A phenylalanine, set among prolines and aliphatic side chains with glutamates nearby, marks the largely helical site on this target, a hemerythrin-like domain-containing protein from Actinomycetes.

The target sequence: MSLATHRGLRRDRFGPEPTMHLESAVGITSGPYFDGREMYMLHDMFRREFGLMPGLVRGVTAGDLERAQIIASHVESVSTLLHHHHHSEDEFVWPMLAERVPAELEPFVHLMEDQHEKVAKVAAEVDEAIAAWRDLATGESRQVLAEALDRLLPLLREHLEAEEEHVVPLMESHITATEWNQMVQAGAAQADPEGLPLGFGMLMYEGDPEVVDIAIANMPPEARPLIRQVATEAFAAYAERVHGTPTPPRSTEV

The starting design, a 66-residue minibinder: GIYEIIERLMELIEEDAERYRNTSDPDLKQLYAFRIAFLRGFLVFYARKVGLDQDARAQAKEVLSR

Structure prediction before any mutation:
């Protein structure tokens, strides 16, 4: 098994070998192309968390403001992550990809933009329903939110599947790991630092250890084992509070 | 122990802050800013775990005020 030979990681694509050494010295991931497994890890998180949401919402007793606030905050947080991820793709990744792929494949990139718009419309309904539900946690407002999430799920699942089937392979051939990491870094600059350990813990919960290593390769080497430990602990505690277990069902079980 | 981990996180943050100040490359500035933000999140998490969250918040306020 030779990843370097298979993915065209030969020097003739990226110039002399010294450039790769410099990227490693400053902690920047030096992989020549994006590893699609990072996208699968992120998509597993969205499939799991959104898939569990209708049941979580329906499980809140009417008038239980404290529990409603916990679940509403969770729905809002994950919905915000999805929005920012889609926005970053629409603004930065899709334009680069559309410019670089053969013209006959460009329609798949535009399909992603169209599906993001459809998802965003229903996600806005979820946002409105969250606001209404938080106020008094009525059975009626609970049902409105749960039904909006039920409508969101098939659109999201269809989109994630289409992206994985048609677009992720194109990214693996046309988007560099550096370009992907720069998008991630720009997005994280907008995030609340206190939420980053939990966000990463949510992301890595189903993650293959090798893929997690790729995702944190830009961190100081000394910090990497600590990041794994802290993120694991943060998610376990959060999942106990939100899902009633530190080991919620995985994306394939939802 | 856990206090040693907290101390090392603070050192790593300061090292990256120095790197941030010493580069004019906007891509490296973005990288170091990202690393600092991420490590600060982990520092706050650990500080809260051992009851030191007020110290971590005071350090964050001081840095932001500069």
């Amino acid at each position: 098994m030779s990843l370097a030979t298979h993915r065209g990681l030969r020097r003739d694509r990226f110039g002399p070998e010294p450039t790769m050494h410099l990227e490693s010295a400053v902690g920047i991931t030096s992989g020549p192309y994006f590893d699609g497994r990072e996208m699968y890890m992120l998509h597993d998180m969205f499939r799991r968390e959104f898939g569990l949401m209708p049941g979580l919402v329906r499980g809140v007793t009417a008038g239980d403001l404290e529990r409603a606030q916990i679940i509403a905050s969770h729905v809002e947080s994950v919905s915000t992550l999805l929005h920012h991820h889609h926005h970053s793709e629409d603004e930065f990744v899709w334009p680069m990809l559309a410019e670089r792929v053969p013209a006959e494949l460009e329609p798949f990139v535009h399909l992603m933009e169209d599906q993001h718009e459809k998802v965003a419309k229903v996600a806005a309904e979820v946002d409105e329903a969250i606001a209404a539900w938080r106020d008094l946690a009525t059975g009626e407002s609970r049902q409105v939110l749960a039904e909006a999430l039920d409508r969101l799920l098939p659109l999201l699942r269809e989109h994630l599947e289409a992206e994985e089937e048609h677009v992720v392979p194109l990214m693996e051939s046309h988007i560099t790991a550096t370009e992907w990491n720069q998008m991630v870094q720009a997005g994280a600059a907008q995030a609340d630092p206190e939420g980053l350990p939990l966000g990463f813990g949510m992301l890595m919960y189903e993650g293959d250890p090798e893929v997690v290593d790729i995702a944190i390769a830009n961190m100081p080497p000394e910090a990497r084992p600590l990041i794994r430990q802290v993120a694991t602990e943060a998610f376990a505690a959060y999942a106990e509070r939100v899902h009633g277990t530190p080991t919620p069902p995985r994306s394939t079980e939802v | 122990g856990i206090y040693e981990i907290i101390e090392r996180l603070m050192e790593l943050i300061e090292e990256d802050a120095e790197r941030y100040r010493n580069t004019s490359d906007p891509d490296l500035k973005q990288l170091y800013a990202f690393r600092i933000a991420f490590l600060r999140g982990f520092l706050v998490f650990y500080a809260r775990k051992v009851g030191l969250d007020q110290d971590a918040r005071a350090q964050a306020k001081e840095v932001l005020s500069r």

All structures and binding effects here are computed, and would need experiments to confirm them. Each trial makes one mutation in the working design, the best binder so far. Three-digit residue numbers belong to the target, and lower ones to the binder unless marked otherwise.

Could F to R at position 38 weaken the interaction with the target? Yes, it likely weakens it greatly. On the binder's second helix, F38 lies against L196, F200, M219 and I227, while the arginine variant cannot be placed reliably. A charge is probably costly to bury among such nonpolar residues.

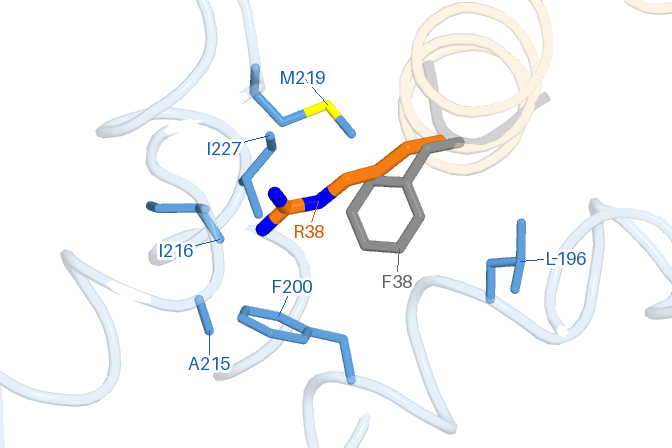
F to R at position 38, overlaid on the earlier design's pose, with the old side chain gray, the new one orange, and target residues including L196, F200, M219 and I227 blue. Only one of the repeated predictions is pictured each time, with dashes for its possible hydrogen bonds; the text follows the consensus of the predictions, so the two can differ.

For binding to the target, is F to I at position 45 an upgrade or a downgrade? A predicted downgrade. F45 covers V230, E233 and A234. Isoleucine keeps V230 and meets P197 but seems too short to reach the others, and L9 also loses touch with L226.

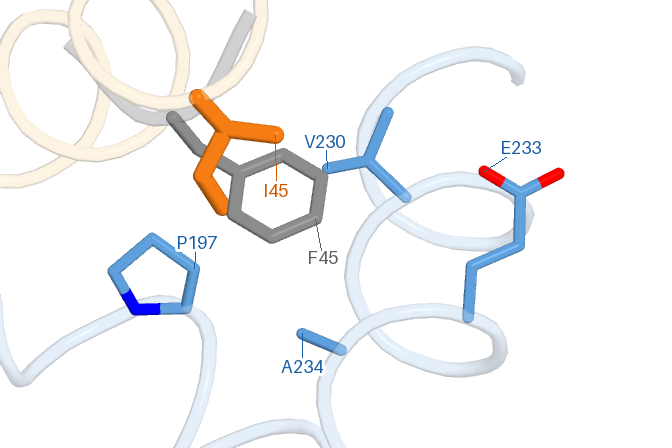
F to I at position 45, with target P197, V230, E233 and A234.

Does L to I at position 31 improve affinity for the target? No, predicted affinity drops. L31 rests against N218, whereas isoleucine only grazes Q185, so the placement of the branch may matter. The binder's E15 also comes near E222, a potentially repulsive pairing.

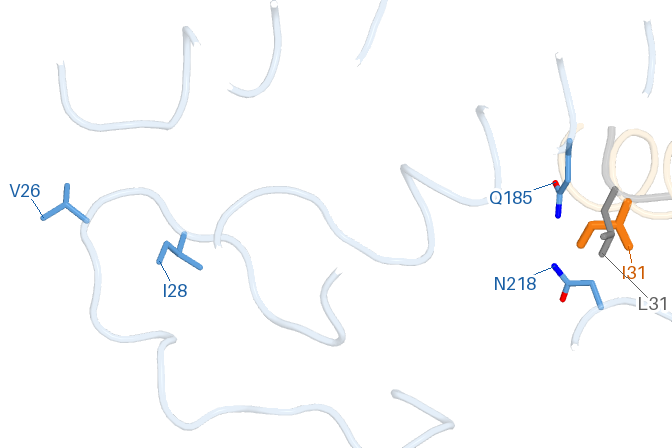
L to I at position 31, with target V26, I28, Q185 and N218.

If built, would a variant with R to L at position 35 beat the working design? Probably not; it should fall far short. R35 hydrogen-bonds to the backbone of N218 and lies along M219 and P220. A leucine side chain cannot form that bond, which may be why no dependable binding arrangement emerges.

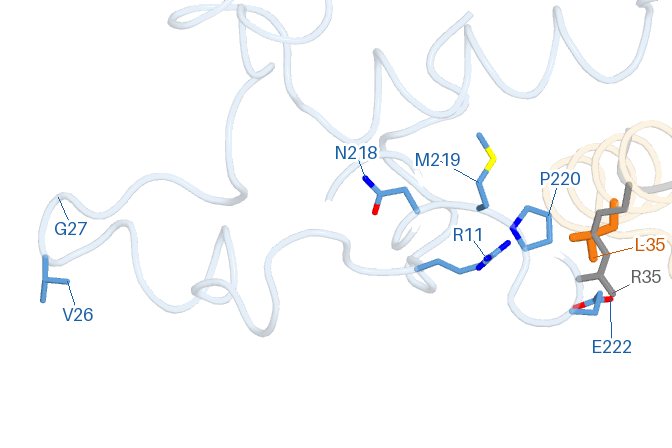
R to L at position 35, with target N218, M219, P220 and E222.

Is there any binding benefit from Y to F at position 46? Neither benefit nor harm is predicted. Removing the hydroxyl ends a hydrogen bond to Q229, but the ring stays on V230 and adds L226, while F38 slips off I227. The bond appears dispensable, though the working design keeps Y46.

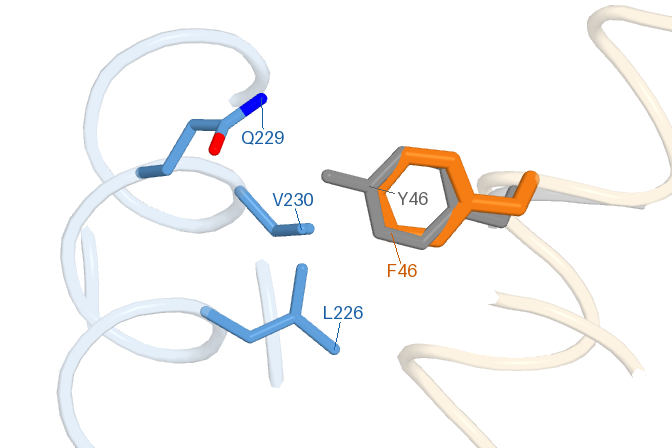
Y to F at position 46, with target L226, Q229 and V230.

Would D to V at position 16 hurt how the binder sticks? No, it likely has no real effect, and it is not kept. On the first helix, aspartate only brushes P220, and valine only brushes E222. The binder shifts, bringing F34 and F38 onto P220 and R35 into a salt bridge with E222. Those gains may be offset as I5 and L9 leave L226 and R8 loses its bridge to E222.

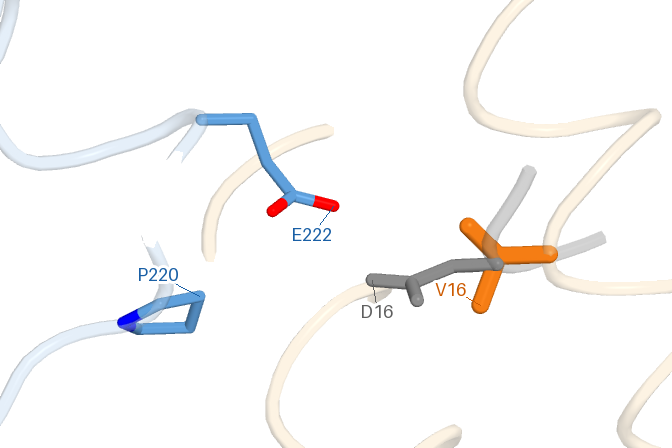
D to V at position 16, with target P220 and E222.

Could L to F at position 39 weaken the interaction? Unlikely; it is predicted to strengthen it, and F39 joins the working design. Leucine hardly reaches P220 and A223, while the larger ring settles against P220 and E222. The binder shifts, so that F34 and F38 meet P220, R35 replaces R8 in bridging to E222, L9 leaves L226 and Q30 leaves Q185. A similar shift brings no benefit in the previous trial, suggesting that the ring's own packing matters.

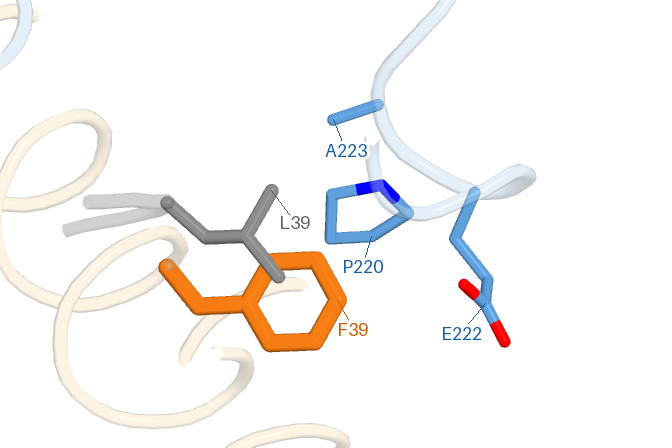
L to F at position 39, with target P220, E222 and A223.

Is E to D at position 7 an upgrade or a downgrade? Neither; it is modelled as a sideways move and is left out. Both acids carry the same charge, and neither makes lasting contact with the target.

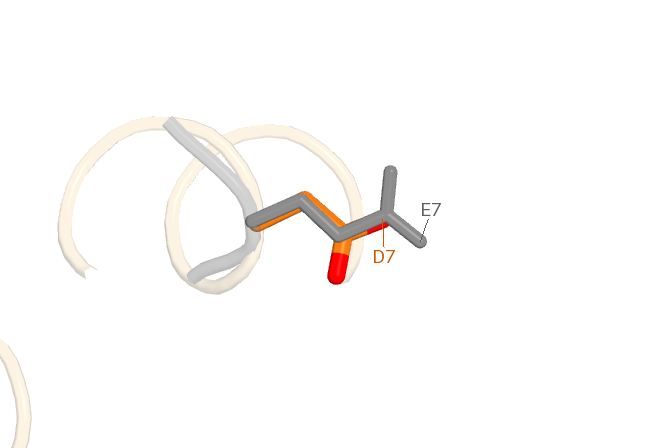
E to D at position 7, with no target residue near enough to draw.

Does Y to I at position 46 improve affinity? No, computed affinity drops. Both side chains touch V230, but F42 loses L226 and R57 loses a salt bridge with E194, even as F34 gains M219 and F39 gains A223. Since phenylalanine is tolerated here, an aromatic ring may help seat the surrounding interface.

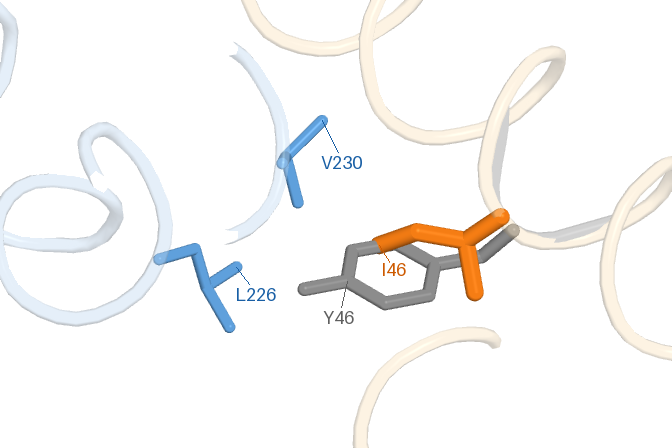
Y to I at position 46, with target L226 and V230.

Assuming it were made, would F to W at position 42 outdo the working design? Probably not; it is expected to bind far worse. F42 nestles among P197, F200, L226, I227 and V230. Tryptophan picks up L196 but gives up F200 and L226, and the bridge from R57 to E194 breaks. The larger ring apparently fits this hollow poorly.

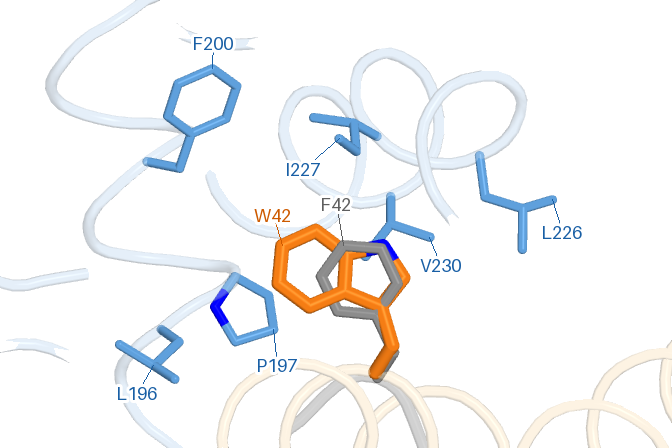
F to W at position 42, with target L196, P197, F200, L226, I227 and V230.

Does binding gain anything from F to L at position 38? No gain and no harm are predicted, so the working design stands. Leucine retains F200, P220 and A223 while releasing M219 and I227. Nearby, F39 and F42 both gain A223, but F39 loses P220, and F42 loses P197 and F200. A nonpolar side chain seems to suffice without a ring.

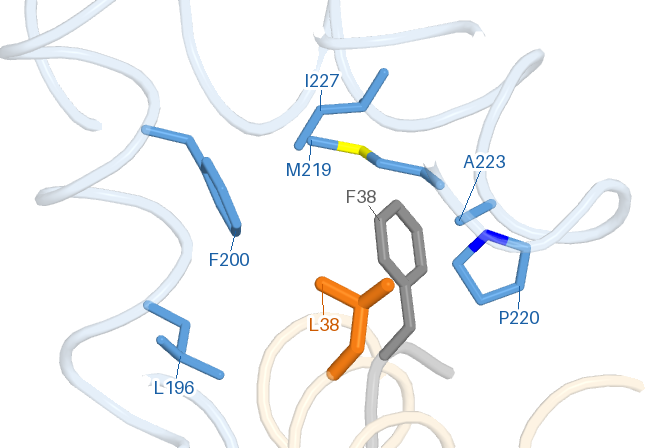
F to L at position 38, with target F200, M219, P220, A223 and I227.

Would L to V at position 12 hurt the binder's hold? Yes, it is predicted to hurt badly. L12 leans on E222, which the shorter valine scarcely reaches, and a new contact between F39 and A223 does not compensate. Reach probably matters, though the contacts hardly explain so large a loss.

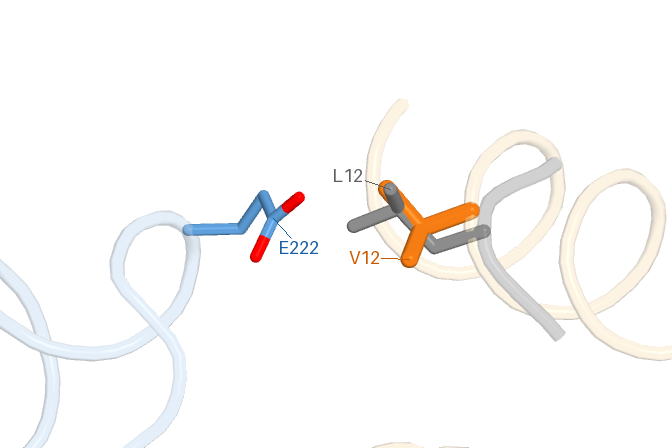
L to V at position 12, with target E222.

Could F to W at position 45 weaken the interaction? Yes, the prediction is weaker binding. Tryptophan covers V230, E233 and A234 just as phenylalanine does, while F34 gains M219 and F39 gains A223, so the contacts leave the result unexplained. With isoleucine also worse, phenylalanine may simply be the closest fit.

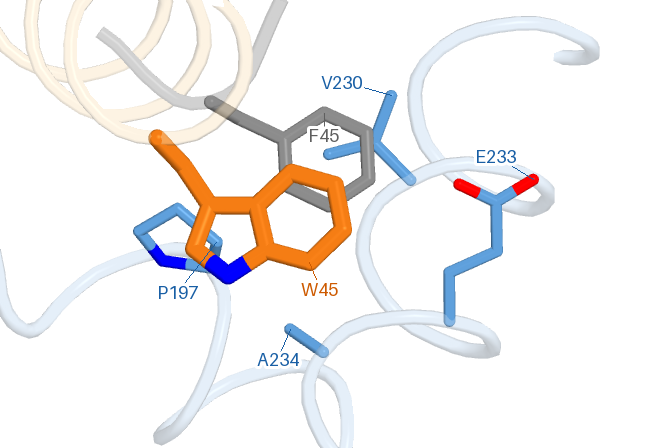
F to W at position 45, with target P197, V230, E233 and A234.

For binding, is G to L at position 41 a step up or down? A large predicted step down. G41 just skims P193, E194 and P197, and the leucine variant finds no convincing placement. Having no side chain probably lets glycine bring the helix close to the target.

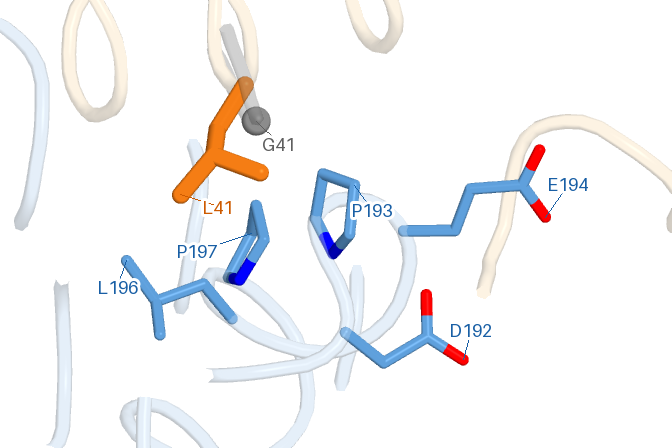
G to L at position 41, with target P193, E194, L196 and P197.

Does G to W at position 41 raise affinity? No, modelled affinity falls steeply. Where glycine makes only faint contact, tryptophan presses against A188, P193, L196 and P197 and hydrogen-bonds to the backbone of P193. However, F38 and F42 both lose F200, and F45 loses A234. The added bulk seems to act as a wedge.

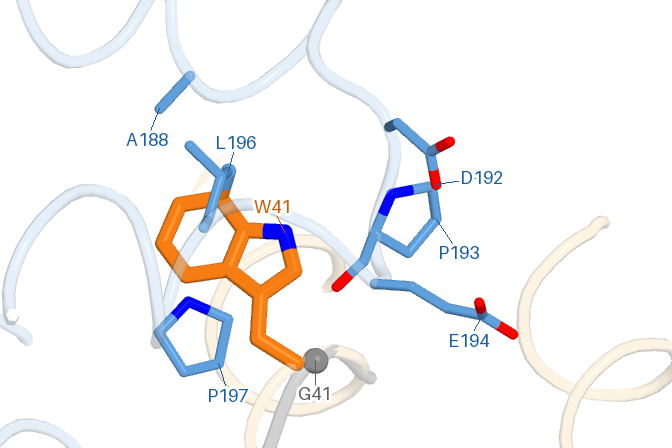
G to W at position 41, with target A188, P193, L196 and P197.

If built, would Y to F at position 20 beat the working design? Probably not; they are expected to be even, and Y20 stays. Neither ring engages the target steadily, so the hydroxyl has no evident role in binding.

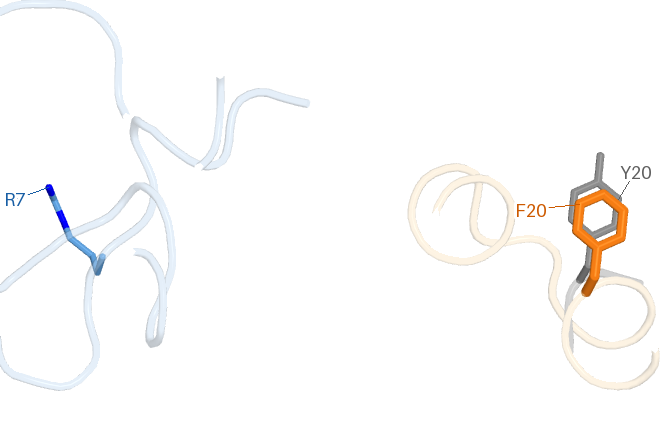
Y to F at position 20, with target R7.

Is there any benefit from V to N at position 44? No benefit and no harm are computed, and V44 remains. Valine sits against E194, while asparagine only brushes it, suggesting that this contact contributes little.

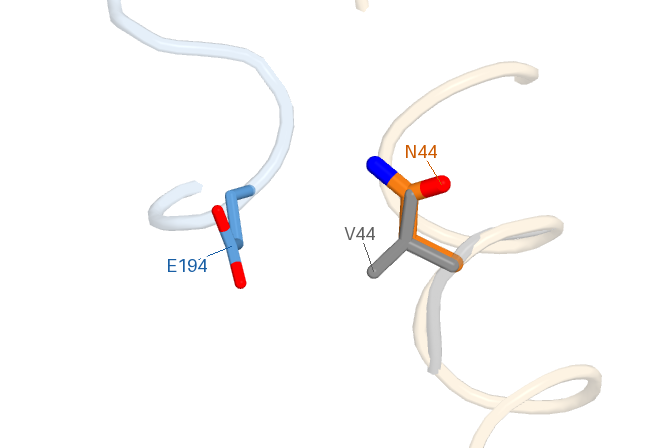
V to N at position 44, with target E194.

Would F to I at position 38 hurt how the binder sticks? No, it is actually predicted to help, and I38 is kept. Isoleucine holds F200 and P220 but lets go of M219, A223 and I227. Meanwhile F34 gains M219, F42 gains A223 and F45 gains P197. Because leucine only breaks even, smaller size alone is an unlikely explanation; isoleucine's shape may let its neighbours settle better.

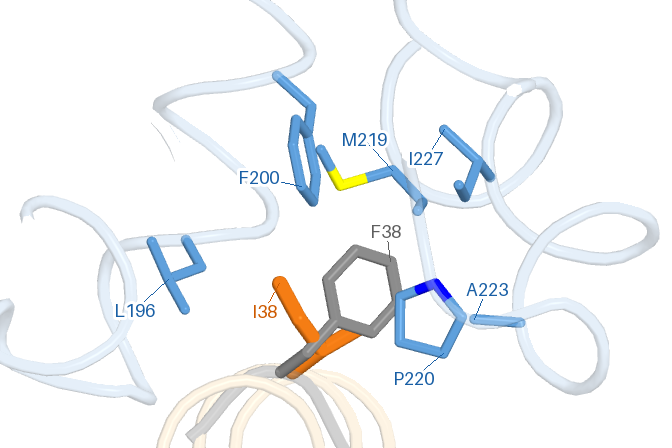
F to I at position 38, with target F200, M219, P220, A223 and I227.

The best design overall combines L to F at position 39 with F to I at position 38. It is predicted to bind far better than the start, with a confidently modelled interface.

Its sequence: GIYEIIERLMELIEEDAERYRNTSDPDLKQLYAFRIAIFRGFLVFYARKVGLDQDARAQAKEVLSR

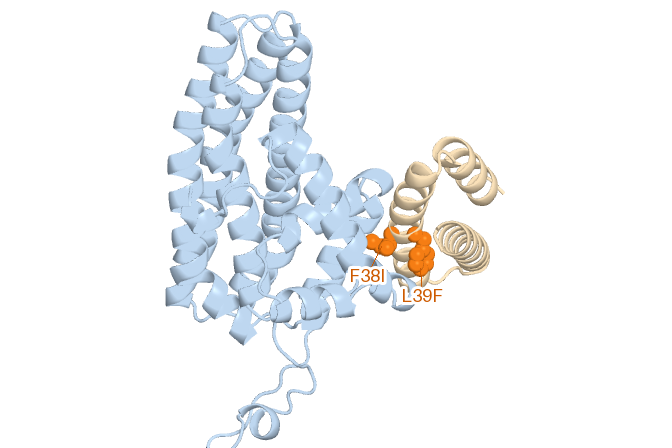
The final complex, with the target pale blue, the binder pale orange, and the changed binder side chains I38 and F39 as orange spheres.

The predictions favor a binder whose second helix presents a closely fitted nonpolar face. Among the residues tried, that means isoleucine at 38 against F200 and P220, phenylalanine at 39 over P220 and E222, phenylalanine at 42 amid P197, F200, I227 and V230, and phenylalanine at 45 reaching E233 and A234. Position 41 does best as glycine, and position 46 as tyrosine or phenylalanine.

Around that core, they favor leucine at 12 and 31, and arginine at 35, which ends up paired with E222. Salt bridges also link R48 and R57 to E194, and K49 to E233, though no trial tests them directly. Positions 7, 16, 20 and 44 tolerate the mutations tried. The predicted liabilities to avoid are a positive charge at 38, a nonpolar replacement at 35, added bulk at 41, 42 or 45, and beta-branched side chains at 12, 31, 45 or 46.